Engineer: The target is the purine-binding chemotaxis protein CheW from Geoalkalibacter: MGQILIFGLAGELYGLEIRCVQEVVVASRLHPVPRAPAALLGAINFHGSVVPVLDLGAWLGFPGSARDPRVIVLADAQARLALAVDHIRRIVSPAADEIFSCADAEAAEYCIQAVFHWDGAVVNLLDVARLTASLESLAVG

The starting nanobody is: EVQLVESGGGLVQAGESLRLSCAASGSTGSFDLMGWYRQPPGKQREGVAAIKNNGILGYAESVKGRFAISKANAKNTVYLQMNSLRPEDTAVYYCKVTIGGADYWGQGTQVTVSS

In silico complex, binder last:
């Protein structure tokens, strides 16, 4: 069982396994990306590489709200992608037996692979593979 | 104060079904998450199934396809339908609910599955 980075998204809490995170960085300057889907805010220069930045809330169909000045750069094994979110919170270590896998269509629509309880709140564990697949398969919405 | 009462446990043969219920009392609010946990003999308590207020369902891998969690909003009651029961499903089953930022546990109901 690994550590989970918790972040906010439209009043919900989401989690991302730390093994899927390369780095959390301040995104002070975004470069335009031609013909990108509307939810791609632009790109950052991350250690000499161009990494697109996705407005995760917009992609999942949530209304806009505050945006954390930092972005979550995913590990290369997952995708060349960074996620913009509402609030980056903290890292937690839930027990593996407190994580419940989700397989229904509604969970898939919101890229939720599992849920767990944490400190009186519900955390939605992000399905990174589903998220990246949906970006690769869609031309323009 | 919120109190949880589990019911529906019992002794059954392998392959049979049981339906557990968990009723929450003492709160006027909706739950945020309600889950079922179980503690097999001599082992640590483990998660079984959970349901969010918005209806999203989660399951432990060992029970997927056999167990189904559901809720009855009007009664603050959550159900666990357990089908195709196996001897390894033998455990005390506990309900846990999160309401208003606080966690509550039931006292448990015994499920025993004989071969």

Analyst: All structures and binding outcomes here are computed rather than measured.

Engineer: Numbering each chain sequentially, is binding preserved in the binder's D32V+G101E variant?

Analyst: No, predicted binding is reduced. Beforehand, D32 in CDR1 only grazes target V122, and G101 in CDR3 grazes target G120. The variant has no reliable pose to show what changes, so the starting design stays.

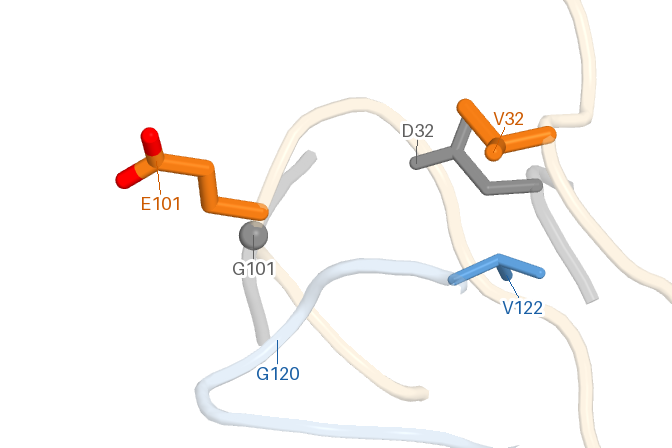
D32V+G101E beside target G120 and V122, with old side chains gray, new ones orange and target residues blue. In every panel, a dashed line is a polar contact in that particular model; the discussion ignores those that don't recur across predictions.

Engineer: I'm planning to introduce D32V alone. What happens to binding?

Analyst: Predicted binding decreases. Valine might seem a better neighbor than aspartate for the target's hydrophobic V122, but no dependable pose emerges, and the slight original contact doesn't explain the loss.

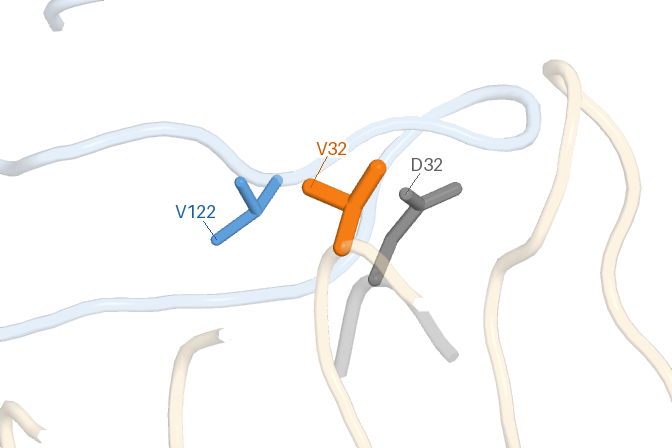
D32V beside target V122.

Engineer: Should L57T be avoided?

Analyst: No, it greatly boosts predicted binding. In CDR2, L57 hydrogen-bonds to target D104 through its backbone. Threonine keeps that bond and adds another through its hydroxyl, a good partner for a carboxylate, which may explain the gain. This becomes the running best.

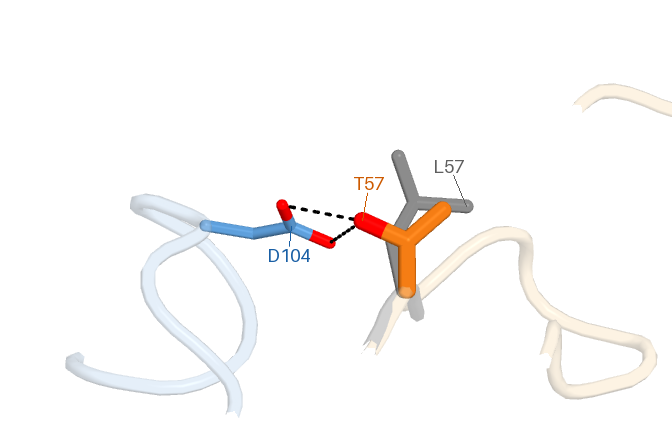
L57T beside target D104.

Engineer: Is adding G101E an upgrade or a downgrade?

Analyst: A large predicted downgrade. The binder's glycine lightly touches target D119 and G120, while glutamate only brushes G120. An acid may be unwelcome near D119 in this version of CDR3, though such faint contacts settle little.

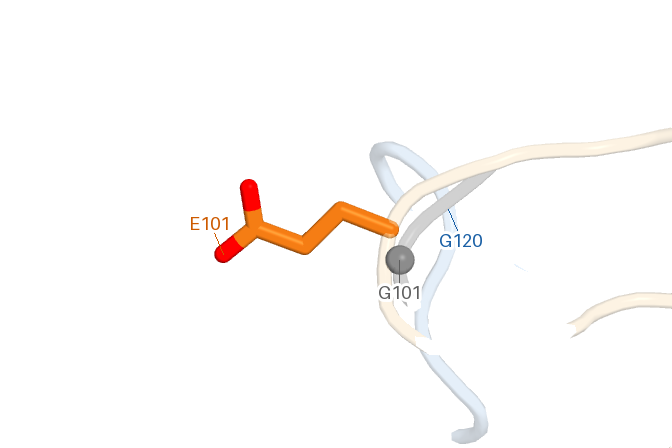
G101E beside target G120.

Engineer: Does T98W enhance binding?

Analyst: No, predicted binding is essentially unaltered. In CDR3, tryptophan keeps threonine's hydrogen bond and packing with target H117 but loses the packing against G120. Binder Y37 gains a hydrogen bond to target E98, while binder K96 comes off H117. These changes may cancel, and the mutation isn't kept.

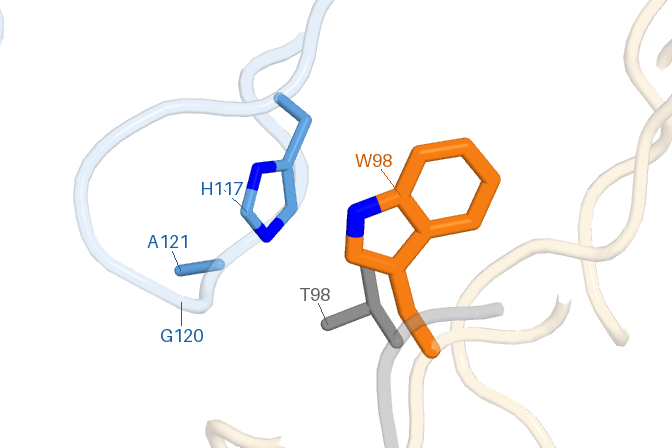
T98W with target H117, G120 and A121.

Engineer: What happens to affinity when D32G+Y59K+D103A is introduced?

Analyst: Predicted affinity falls. Binder position 32 still grazes target V122, and 59 in CDR2 keeps its backbone bond with target S101. In CDR3, alanine at 103 loses a light touch on target H117, and binder T98 loses its hydrogen bond there. That loosening may matter, but no single mutation can be blamed.

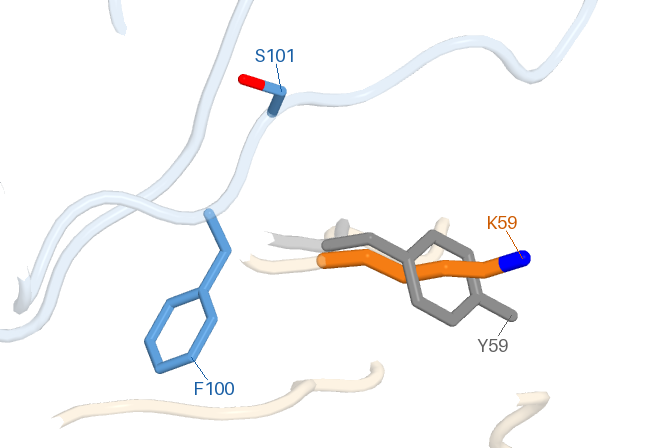
Y59K beside target F100 and S101.

Engineer: Is binding preserved in the A50T+I56T+G101K variant?

Analyst: No, predicted binding is sharply reduced, with no convincing pose. In the running best, CDR2's A50 rests against target F100 and its I56 against target C102, E106 and A107, while binder G101 skims the target. Polar threonines could disturb that packing, though the lysine may contribute too.

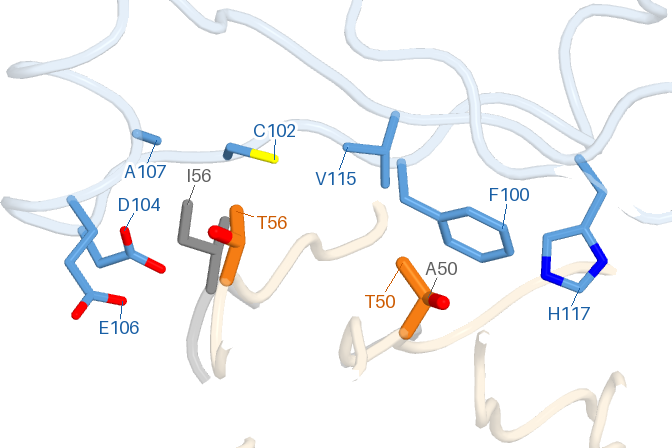
I56T and A50T with target residues including F100, C102, E106 and A107.

Engineer: I'm planning to introduce D32V+T98W. What happens to binding?

Analyst: Predicted binding stays about level. Binder V32 now packs against target V122, and W98 holds target H117 as binder K96 lets go. Binder Y37 gains contacts with target E98, and binder K64 bonds to target S101, without a net benefit. The running best still carries only L57T.

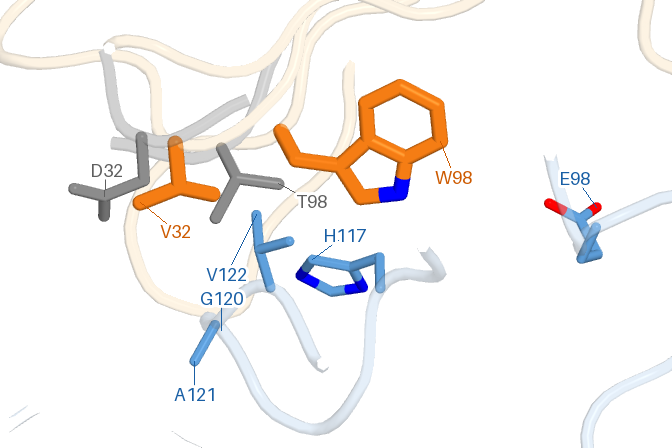
T98W and D32V with target E98, H117, G120, A121 and V122.

Engineer: Should L33V be avoided?

Analyst: Yes, predicted binding drops steeply. In CDR1, L33 lies against target H117 and V122, both on strands. The variant can't be placed reliably, perhaps because the shorter, beta-branched valine cannot reach across that surface.

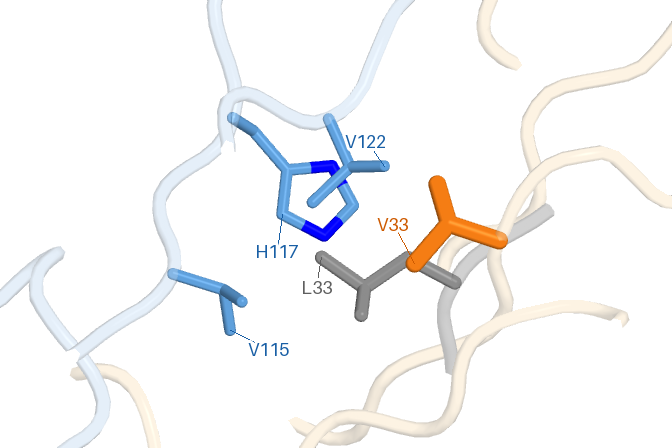
L33V with target V115, H117 and V122.

Engineer: Is I56T alone an upgrade or a downgrade?

Analyst: A large predicted downgrade. Threonine keeps isoleucine's contact with target C102 but loses the helix residues E106 and A107. The larger nonpolar side chain probably does more to hold CDR2 against that helix.

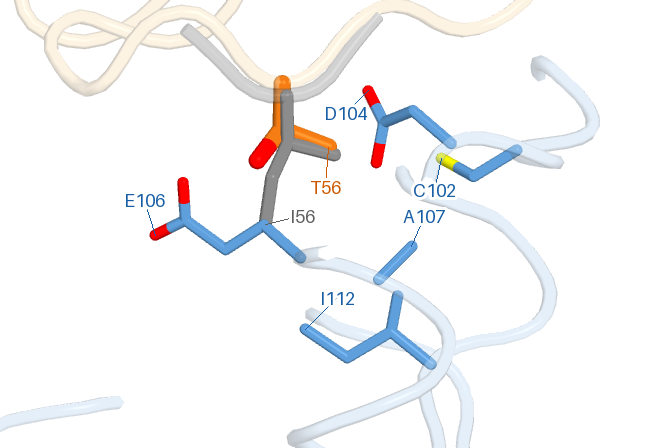
I56T with target residues including C102, E106 and A107.

Engineer: Does D32V+T98W+G101E enhance binding?

Analyst: Yes, it enhances predicted binding, and all three join L57T in the running best. V32 nestles against target A121 and V122, W98 holds target H117, and E101 packs against target G120 despite the nearby negative charge of D119. Binder K64 again bonds to target S101, and binder K96 leaves H117. Since D32V+T98W is neutral and G101E without them is very harmful, the benefit appears to depend on the combination.

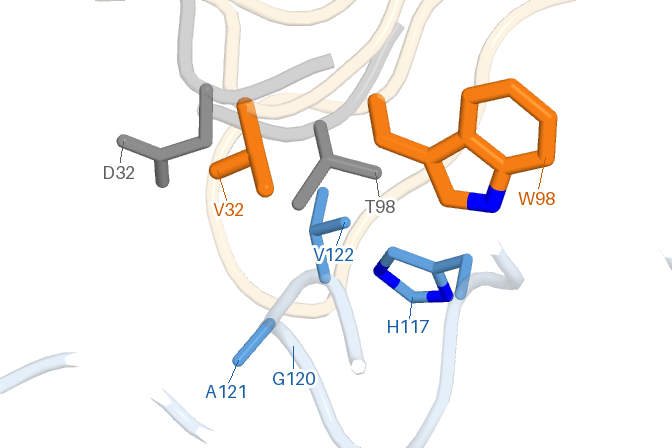
T98W and D32V with target H117, G120, A121 and V122.

Engineer: What happens to affinity when G58S is introduced?

Analyst: Predicted affinity falls sharply, and the pose becomes uncertain. In CDR2, G58 skims the target loop at F100, S101 and C102, between two binder residues that make backbone hydrogen bonds. A side chain there may prevent the close approach those bonds need.

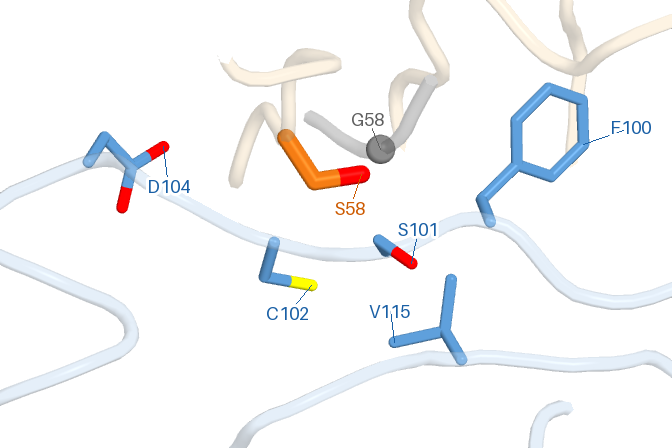
G58S with target residues including F100, S101 and C102.

Engineer: Is binding preserved in the T57H variant?

Analyst: Yes, predicted binding is essentially preserved. Histidine keeps both hydrogen bonds to target D104 and also packs against it, while binder K52 gains a salt bridge with target E12. The extra contacts bring no clear advantage, so threonine stays.

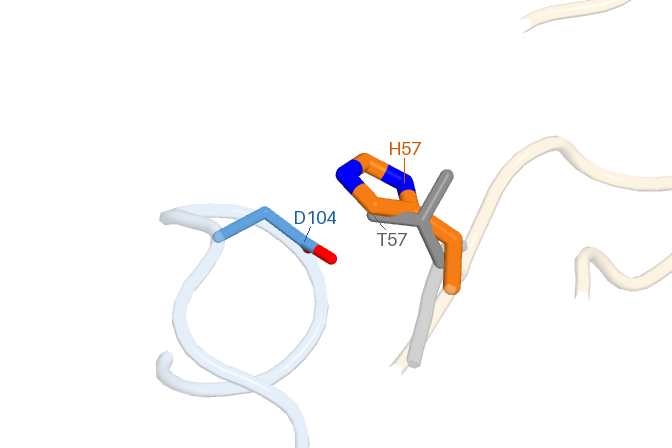
T57H beside target D104.

Engineer: I'm planning to introduce N54D+I56R+G58I. What happens to binding?

Analyst: Predicted binding decreases greatly, and the binder shifts. Its residue 54 goes from grazing target E106 to placing an acid near target E12. R56 trades packing against target E106 and A107 for a salt bridge with E12, and I58 presses on target F100, C102 and V115. Binder V32 and K64 gain packing, but the hydrogen bonds from binder T57 and Y59 to target D104 and S101 vanish. Bulk at 58 may pry CDR2 away, though it isn't isolated here.

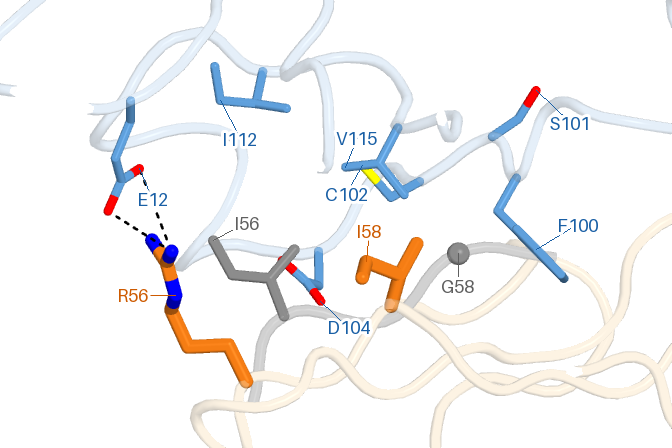
I56R and G58I with target residues including E12, F100, C102 and V115.

Engineer: Should Y59R be avoided?

Analyst: Not necessarily; it's predicted to be neutral. Arginine keeps the backbone pairing with target S101 and adds a side-chain bond to that backbone, while binder K64 loses its bond to S101. Position 59 seems to work mainly through its backbone. Tyrosine stays.

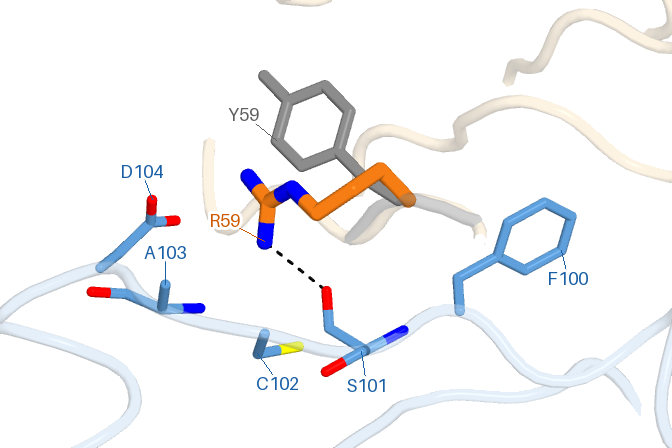
Y59R beside target F100 through D104.

Engineer: Is A50V+K52I+G58Y an upgrade or a downgrade?

Analyst: A large predicted downgrade, without a trustworthy pose. Binder K52 normally lies along target V115 and V122 and hydrogen-bonds to N124, a bond isoleucine's side chain cannot make. The other mutations add bulk near target F100. Any could contribute, although G58S already suggests that tyrosine fits poorly.

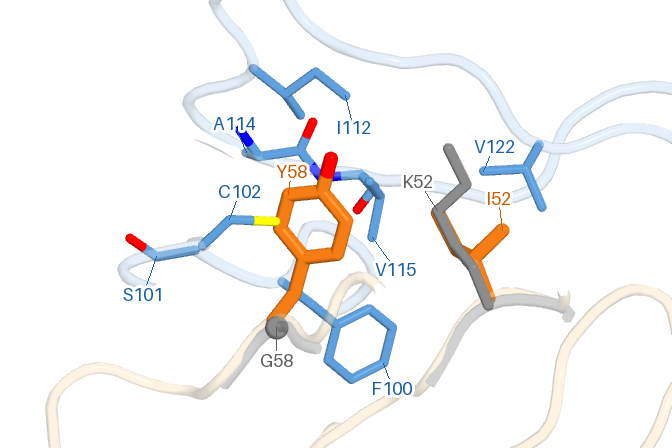
G58Y and K52I laid onto the earlier design's pose, with target residues including F100, C102, V115 and V122.

Engineer: Does A50M enhance binding?

Analyst: No, it reduces predicted binding. Methionine keeps alanine's contact with target F100 and reaches V115, but binder Y37 comes off F100 and binder K64 loses its bond to target S101. The longer side chain may displace those framework contacts.

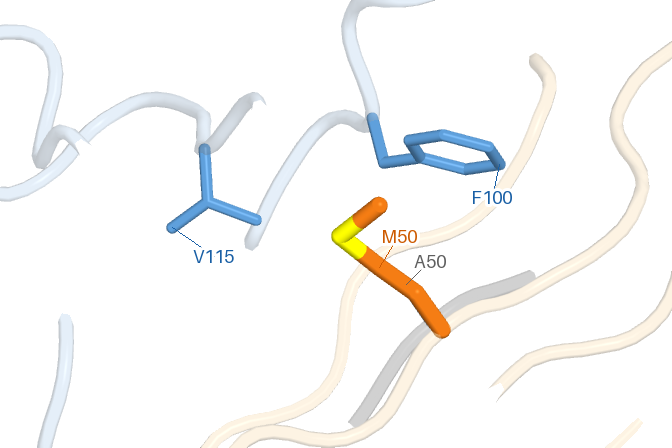
A50M beside target F100 and V115.

Engineer: What happens to affinity when T57A+E101M is introduced?

Analyst: Predicted affinity rises, and both mutations are kept. Alanine gives up both hydrogen bonds to target D104 and only skims that loop. Methionine removes the like charge beside target D119 and packs against both D119 and G120. That relief plausibly outweighs the lost bonds, but neither mutation is seen alone.

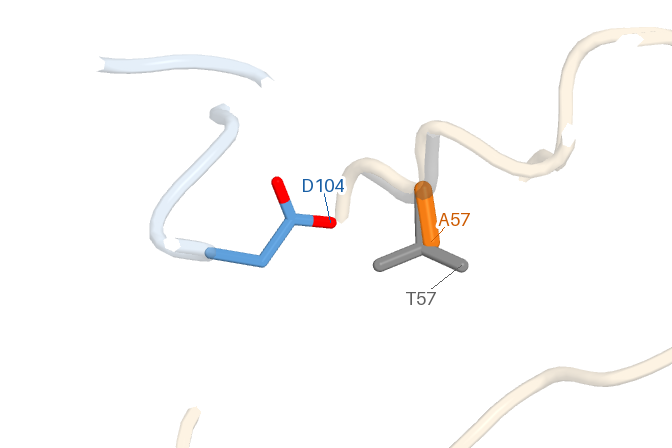
T57A beside target D104.

Engineer: Which design is best overall?

Analyst: The one carrying D32V+L57A+T98W+G101M relative to the start. It has a confidently modelled interface and is predicted to bind far better than the starting nanobody: EVQLVESGGGLVQAGESLRLSCAASGSTGSFVLMGWYRQPPGKQREGVAAIKNNGIAGYAESVKGRFAISKANAKNTVYLQMNSLRPEDTAVYYCKVWIGMADYWGQGTQVTVSS

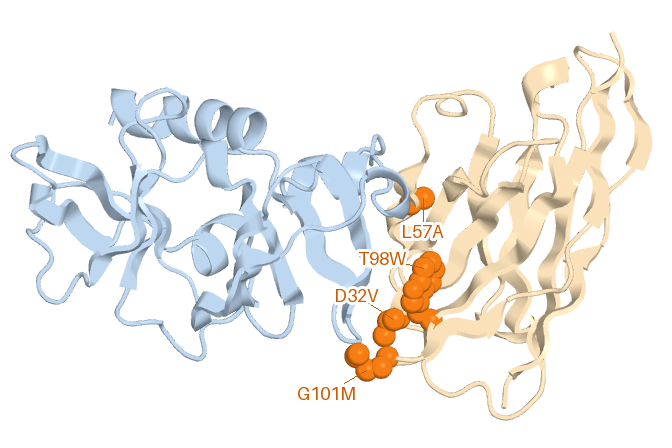
The final complex, with the target pale blue, the binder pale orange and side chains that differ from the start as orange spheres.

Engineer: What does this target want from a binder?

Analyst: The predictions favor nonpolar packing on the target's strands, with binder L33 against V122 and binder W98 against H117. Binder K52 adds packing there and polar bonds to target E12 and N124. V32 and W98 appear in improved designs only alongside a changed residue 101, where the best design puts uncharged methionine against target D119 and G120.

Across target E98 to A107, they favor the binder's hydrophobic I56 on the helix, a small A50 beside framework Y37, glycine at 58, and backbone pairing from 59, where tyrosine or arginine serves. At binder position 57, threonine or histidine can bond to target D104, but the best design does without that.

They disfavor shortening binder L33, making I56 smaller and polar, enlarging A50 or giving G58 a side chain. Mutations at binder positions 32 and 101 are best judged in combination, because their predicted effects depend on the rest of the design.